Designing a minibinder for a conserved crenarchaeal protein

The target is a conserved crenarchaeal protein from the Sulfolobaceae, or possibly one domain of it.

Target sequence: MGRINIAADEKLVKELEQEAKKKGYTMYAVTNLAIQAMVEALREGNAETLLSLIEYYKIVKDLELIPVTTWYLENLIRIAYEHDSNRVTEICESAGIQLASYLKTKVTGLNDIINIYDKIRTILPVKDVFLKQDEDGIVIRITGSGFGLESTTCASVIFRKILEEYGFRVNQVSATPGGIIVYKIALLSAKEP

Starting binder: DDDDDFDEDSEEFKEFLEYMKEELPKLYAEYQAYRNGELTPERRRNFRLLMLLFFMQFLRKRQ

Computed backbone of the complex, before any changes:
Amino acid sequence: MGRINIAADEKLVKELEQEAKKKGYTMYAVTNLAIQAMVEALREGNAETLLSLIEYYKIVKDLELIPVTTWYLENLIRIAYEHDSNRVTEICESAGIQLASYLKTKVTGLNDIINIYDKIRTILPVKDVFLKQDEDGIVIRITGSGFGLESTTCASVIFRKILEEYGFRVNQVSATPGGIIVYKIALLSAKEP
Amino acid sequence: DDDDDFDEDSEEFKEFLEYMKEELPKLYAEYQAYRNGELTPERRRNFRLLMLLFFMQFLRKRQ
Repeated sequence: MGRINIAADEKLVKELEQEAKKKGYTMYAVTNLAIQAMVEALREGNAETLLSLIEYYKIVKDLELIPVTTWYLENLIRIAYEHDSNRVTEICESAGIQLASYLKTKVTGLNDIINIYDKIRTILPVKDVFLKQDEDGIVIRITGSGFGLESTTCASVIFRKILEEYGFRVNQVSATPGGIIVYKIALLSAKEP
Repeated sequence: DDDDDFDEDSEEFKEFLEYMKEELPKLYAEYQAYRNGELTPERRRNFRLLMLLFFMQFLRKRQ
């Protein structure tokens, strides 16, 4: 029942008030909901967890994603590869092209990549990305949660399309069961379009 | 492209440059070409992305 005063940024408060009016909320109601949501976010992780979940929701809507269990997906992919591996590869390529096109609408500069890096990790089965310089170029190793050979192979095609869309020339690709994908990328000095 | 994507005056970036000079000499050579304006616009954009990825990896390992 009690009310207290809290210092807040005037611009943020005005923005909240405008959005609350559009949805029929009082400032008291929306402020309490925001505080409650932040308390829960802090219990589950840190303050940025809440903003990451909102961005995740936007991505899910934009790409029409549905969550599935790993077991379900792995079995469907394996069966599909056993029946028509060329067709599955074409589907993976199309998925890569679609994802690359989406990223191009959201990532127009390097700052956009920084801003969505942690958010992208929540929708892609990627645990780690490791880079090193080699004598022949750059090596990118992606370690993921796609565990079967078939799902790893499909993921390697998807990510290859993303790399190619950003102008990198991929010289070699290897996919290893357990979700490990390694790319060798040409150094920039060798190619001009 | 936008030259302010990197805070080249930061202590972290200066440490990254020393790391790159010692451990990534071919990448460092491309950085010198980048700074000297010797890259085409497309190669400049691609190099900035590649350098950002290495820089983020560098920062992650320091923690």

The site spans a helical face (L110, I113, I114, Y117, Y166), strand residues (V129 to D134, I138) and loops (G167, F168, L187 to S189, E192). The binder has 63 residues, so all higher numbers belong to the target. Every structure and binding effect here is a computed estimate, and nothing has been measured.

1. What does L24->K do in a binder loop? It ranks lower than the starting design, which remains the working design. Leucine rests against the target's Q133, while the lysine variant cannot be placed reliably, so this spot may prefer an uncharged side chain.

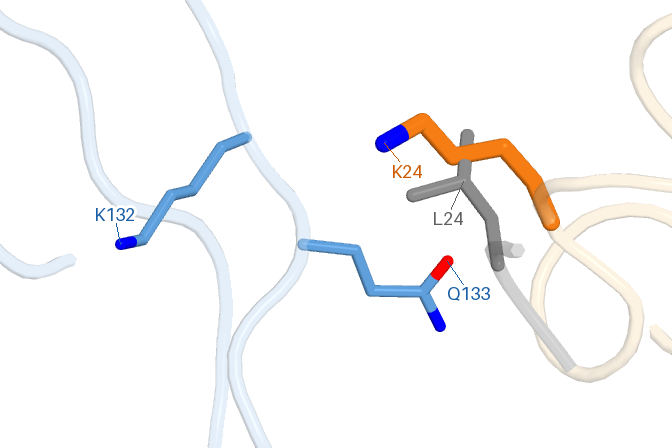
L24->K beside target K132 and Q133, with the old side chain gray, the new one orange and target residues blue. The close-ups each come from a single predicted structure, whose polar contacts are dashed; the text goes by what most predictions agree on, which may be fewer bonds.

2. How does F54->D fare in the binder's third helix? The calculation disfavors it, and it is dropped. Phenylalanine covers the target's L131, K132 and I138, but with aspartate the binding mode becomes uncertain. A small charged group probably suits this largely nonpolar patch poorly.

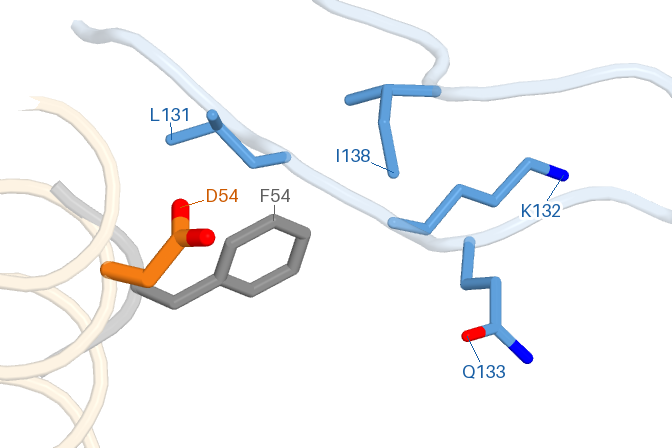
F54->D, overlaid on the earlier pose, with target L131, K132, Q133 and I138.

3. What happens with E30->N, T40->Y, R43->N and F54->W together? The set comes out behind in the prediction and is discarded. Beforehand, E30 hydrogen-bonds to the target's S189, T40 grazes E192, R43 forms a salt bridge with E192, and F54 covers the strand patch. The variant has no dependable placement, and no single edit can be blamed.

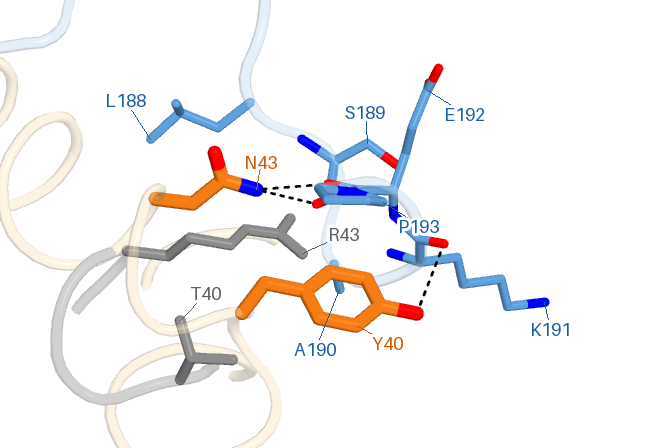
R43->N and T40->Y near target residues L188 to P193.

4. What about E30->Y in the second helix, with K61->V in the third? The pair is predicted to be tolerated, without gain, so the working design stands. Tyrosine trades the hydrogen bond to target S189 for one to the L188 backbone and lies against L187 and A190, while binder K26 loses L187. Valine gives up only a faint contact with F130.

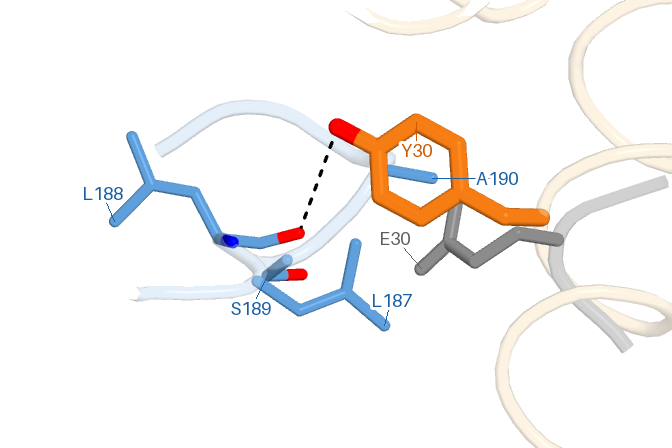
E30->Y beside target L187, L188, S189 and A190.

5. How do N46->R and L50->F affect the third helix? They are predicted to destabilize the complex and are left out. N46 meets the target's F168 and L188, and L50 meets I138 and F168. Both replacements are larger, so crowding is plausible, though the variant's arrangement is too uncertain to show it.

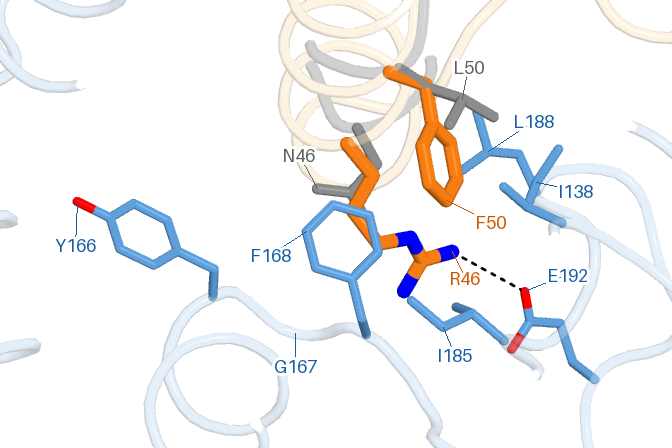
L50->F and N46->R among target residues including I138, F168 and L188.

6. What follows from K26->L in the second helix and L49->I in the third? The pair ranks higher and enters the working design. Residue 26 keeps its backbone hydrogen bond to target Q133, loses its bond to E135, and exchanges L187 for D136 and A190. Isoleucine retains I113 and F168 but leaves Y166, whose backbone now bonds to binder R45. Neither edit can be credited alone.

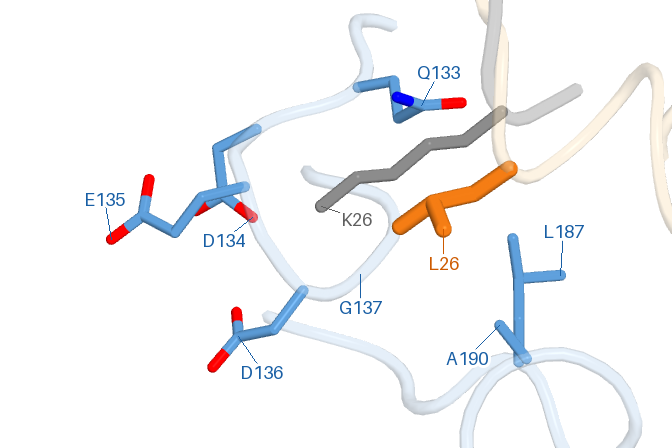
K26->L with target Q133 to G137, L187 and A190.

7. Where do E23->L, L27->H, A33->Y and R60->M, spread over all three helices, lead? They come out far behind in the prediction and are rejected. Originally, L27 bonds through its backbone to target Q133, E23 brushes Q133, R60 brushes Y117, D128 and V129, and A33 has no lasting contact. These modest contacts do not explain why the variant lacks a credible binding mode.

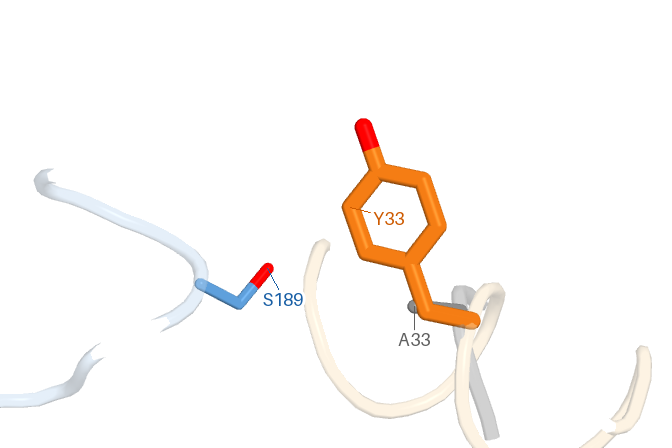
A33->Y, overlaid on the earlier pose, near target S189.

8. What does Q57->V do by itself in the third helix? It is strongly disfavored by the calculation and is not kept. Glutamine lies along the target's F130 and L131 and hydrogen-bonds to the L131 backbone. Valine's side chain cannot make that bond, which may be why the binder no longer settles convincingly.

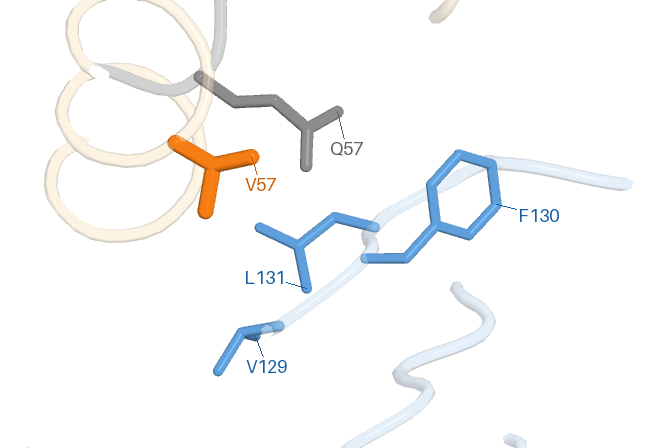
Q57->V beside target V129, F130 and L131.

9. And N46->T, in the same helix? It is predicted to stabilize the complex greatly and joins the working design. Asparagine bonds to the backbones of target Y166 and G167 and touches F168. Threonine keeps the Y166 bond and nestles against G167, F168 and L188, so its hydroxyl and methyl probably suit this mixed polar and nonpolar spot. Elsewhere, binder E30 gains a bond to the L188 backbone and D4 reaches L110, while R43 and R45 lose contacts.

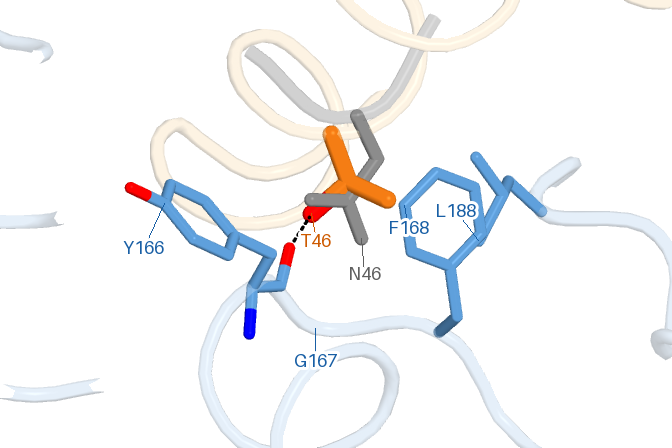
N46->T with target Y166, G167, F168 and L188.

10. What comes of the loop edit L39->F with R48->Q, L52->V and L53->M in the third helix? The prediction finds the set advantageous, and all four are carried forward. Residue 39 moves from target S189 to L188, and residue 48 loosens its hold on L110. Valine keeps I113 and I114 while swapping L110 for Y117, and methionine adds Y117 to its L131 contact. Better nonpolar coverage of Y117 may help, but no edit is isolated.

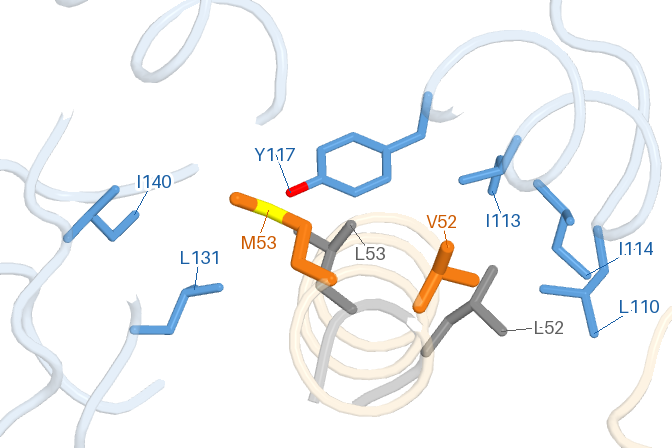
L52->V and L53->M among target residues including I113, I114, Y117 and L131.

11. How do E23->P, E30->D, L50->F and F54->Y perform? They rank far lower, leaving the working design unchanged. E23 only skims target Q133, but E30 bonds to L188 and S189, and L50 and F54 flank I138. No trustworthy arrangement emerges afterward. Proline could disturb the first helix, aspartate could fall short, or the larger side chains could crowd the strands.

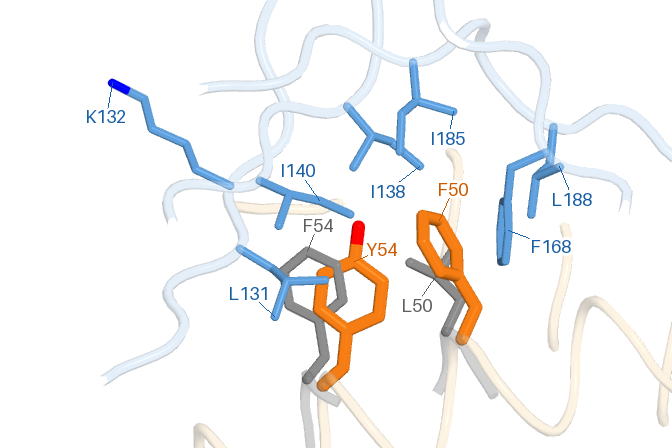
L50->F and F54->Y with target residues including L131, I138 and F168.

12. What is the effect of L24->S, L26->Y, E30->I and F54->Y? The combination is predicted to be highly damaging and is set aside. The binder shifts: S24 bonds to target Q133 and Y26 to the L188 backbone, but residues 26 and 27 lose their backbone bonds to Q133. Isoleucine forfeits E30's hydrogen bonds, and Y54 retains only L131. The new bonds apparently do not make up for those losses.

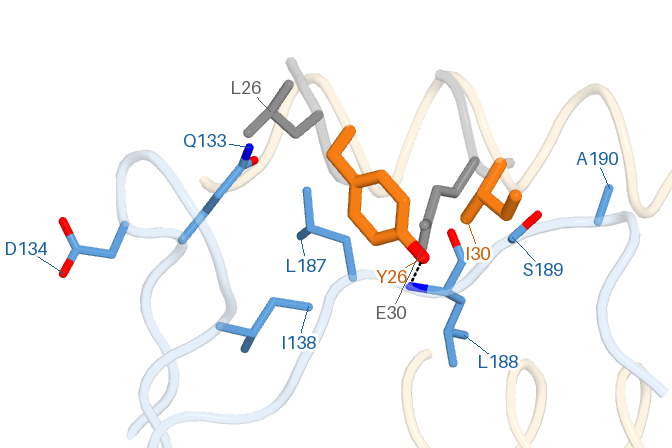
L26->Y and E30->I near target Q133, I138 and L187 to A190.

13. What if M53->L, a return to the starting residue, accompanies F54->V? The pair comes out behind in the prediction and is not adopted. Leucine meets target Y117 and L131 just as methionine does, whereas valine loses K132 and I138 and hardly reaches L131. The missing ring is the likelier cause, although binder E30's contacts also change.

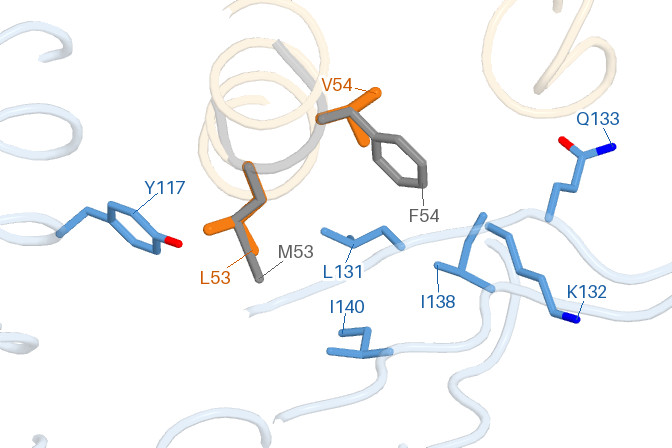
M53->L and F54->V with target residues including Y117, L131, K132 and I138.

14. How does the calculation judge F39->W, R43->I, Q48->L and Q57->L? It disfavors them heavily, and none is retained. Tryptophan still touches target L188, residue 48 remains marginal, and isoleucine drops the E192 salt bridge. L57 touches L131 without bonding to its backbone, and binder M53 loses Y117 as R60 gains it. The lost backbone bond is a suspect, consistent with round 8.

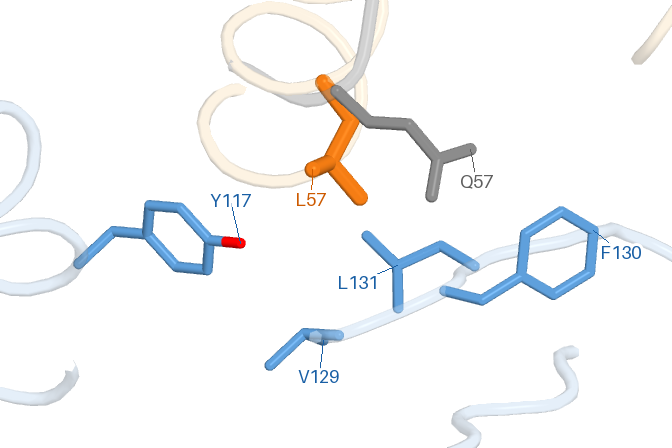
Q57->L beside target Y117, V129, F130 and L131.

15. What does R43->Q do alone in the third helix? It ranks about level, so the working design keeps arginine. Glutamine gives up the salt bridge to target E192, but escapes the like charge of R169 and touches L188. These effects may cancel, and the salt bridge appears dispensable.

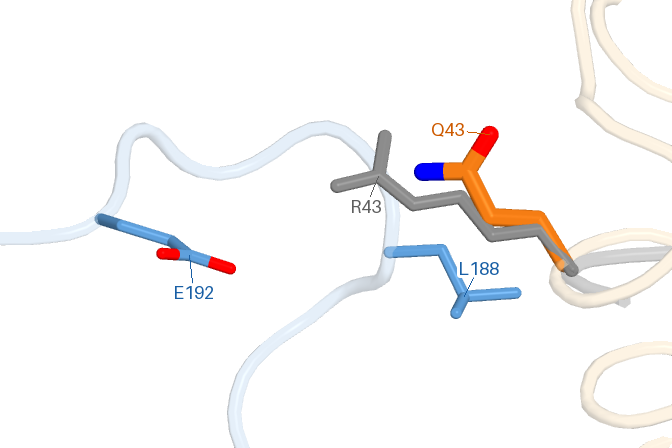
R43->Q near target L188 and E192.

16. What about K21->R in the first helix? The prediction is essentially unchanged, and lysine stays. Neither side chain makes lasting contact with the target, and the positive charge is conserved.

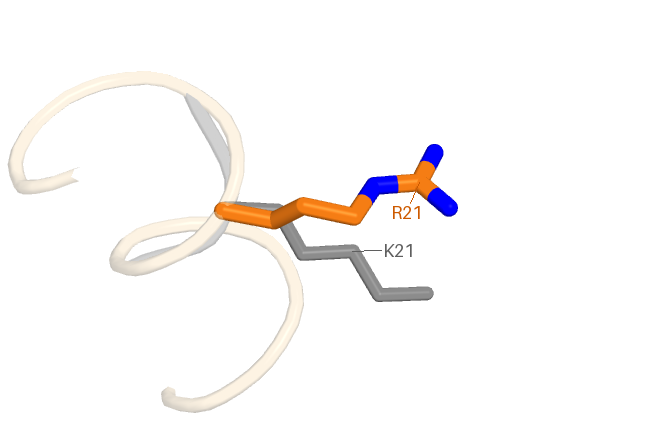
K21->R, with no target residue close enough to draw.

The best design comes from round 10 and carries K26->L, L39->F, N46->T, R48->Q, L49->I, L52->V and L53->M. It ranks far higher than the start, with a confidently predicted interface.

Final binder: DDDDDFDEDSEEFKEFLEYMKEELPLLYAEYQAYRNGEFTPERRRTFQILMVMFFMQFLRKRQ

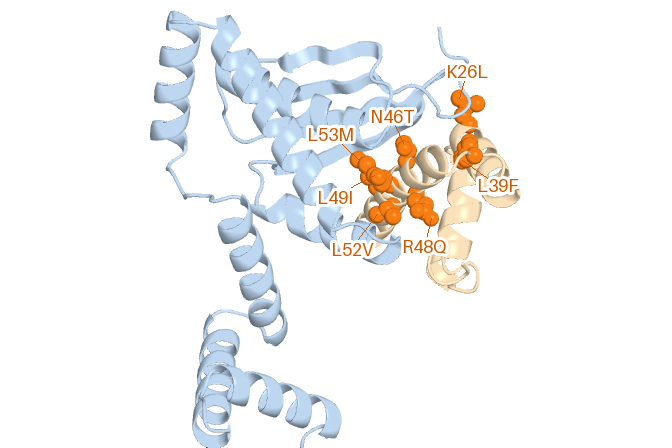
The final complex, with the target pale blue, the binder pale orange and side chains that differ from the start as orange spheres.

The predictions favor a third helix that lays nonpolar side chains across the site: I49 and V52 against target I113, M53 and M56 against Y117, and L50 and F54 against I138. Within that helix they favor small, polar threonine at 46 and glutamine at 57, which bond to the target backbone at Y166 and L131. These two positions have the clearest support from single edits.

Alongside, the preferred design has leucines at 24, 26 and 27 by target Q133, and a residue at 30 able to hydrogen-bond to the L188 and S189 loop. Positions 21 and 43 tolerate arginine and glutamine, respectively.

The predictions argue against lysine at 24, nonpolar replacements at 57 and, more tentatively, phenylalanine at 50. They also favor keeping F54: every variant that replaces it ranks lower, although only aspartate is tested alone.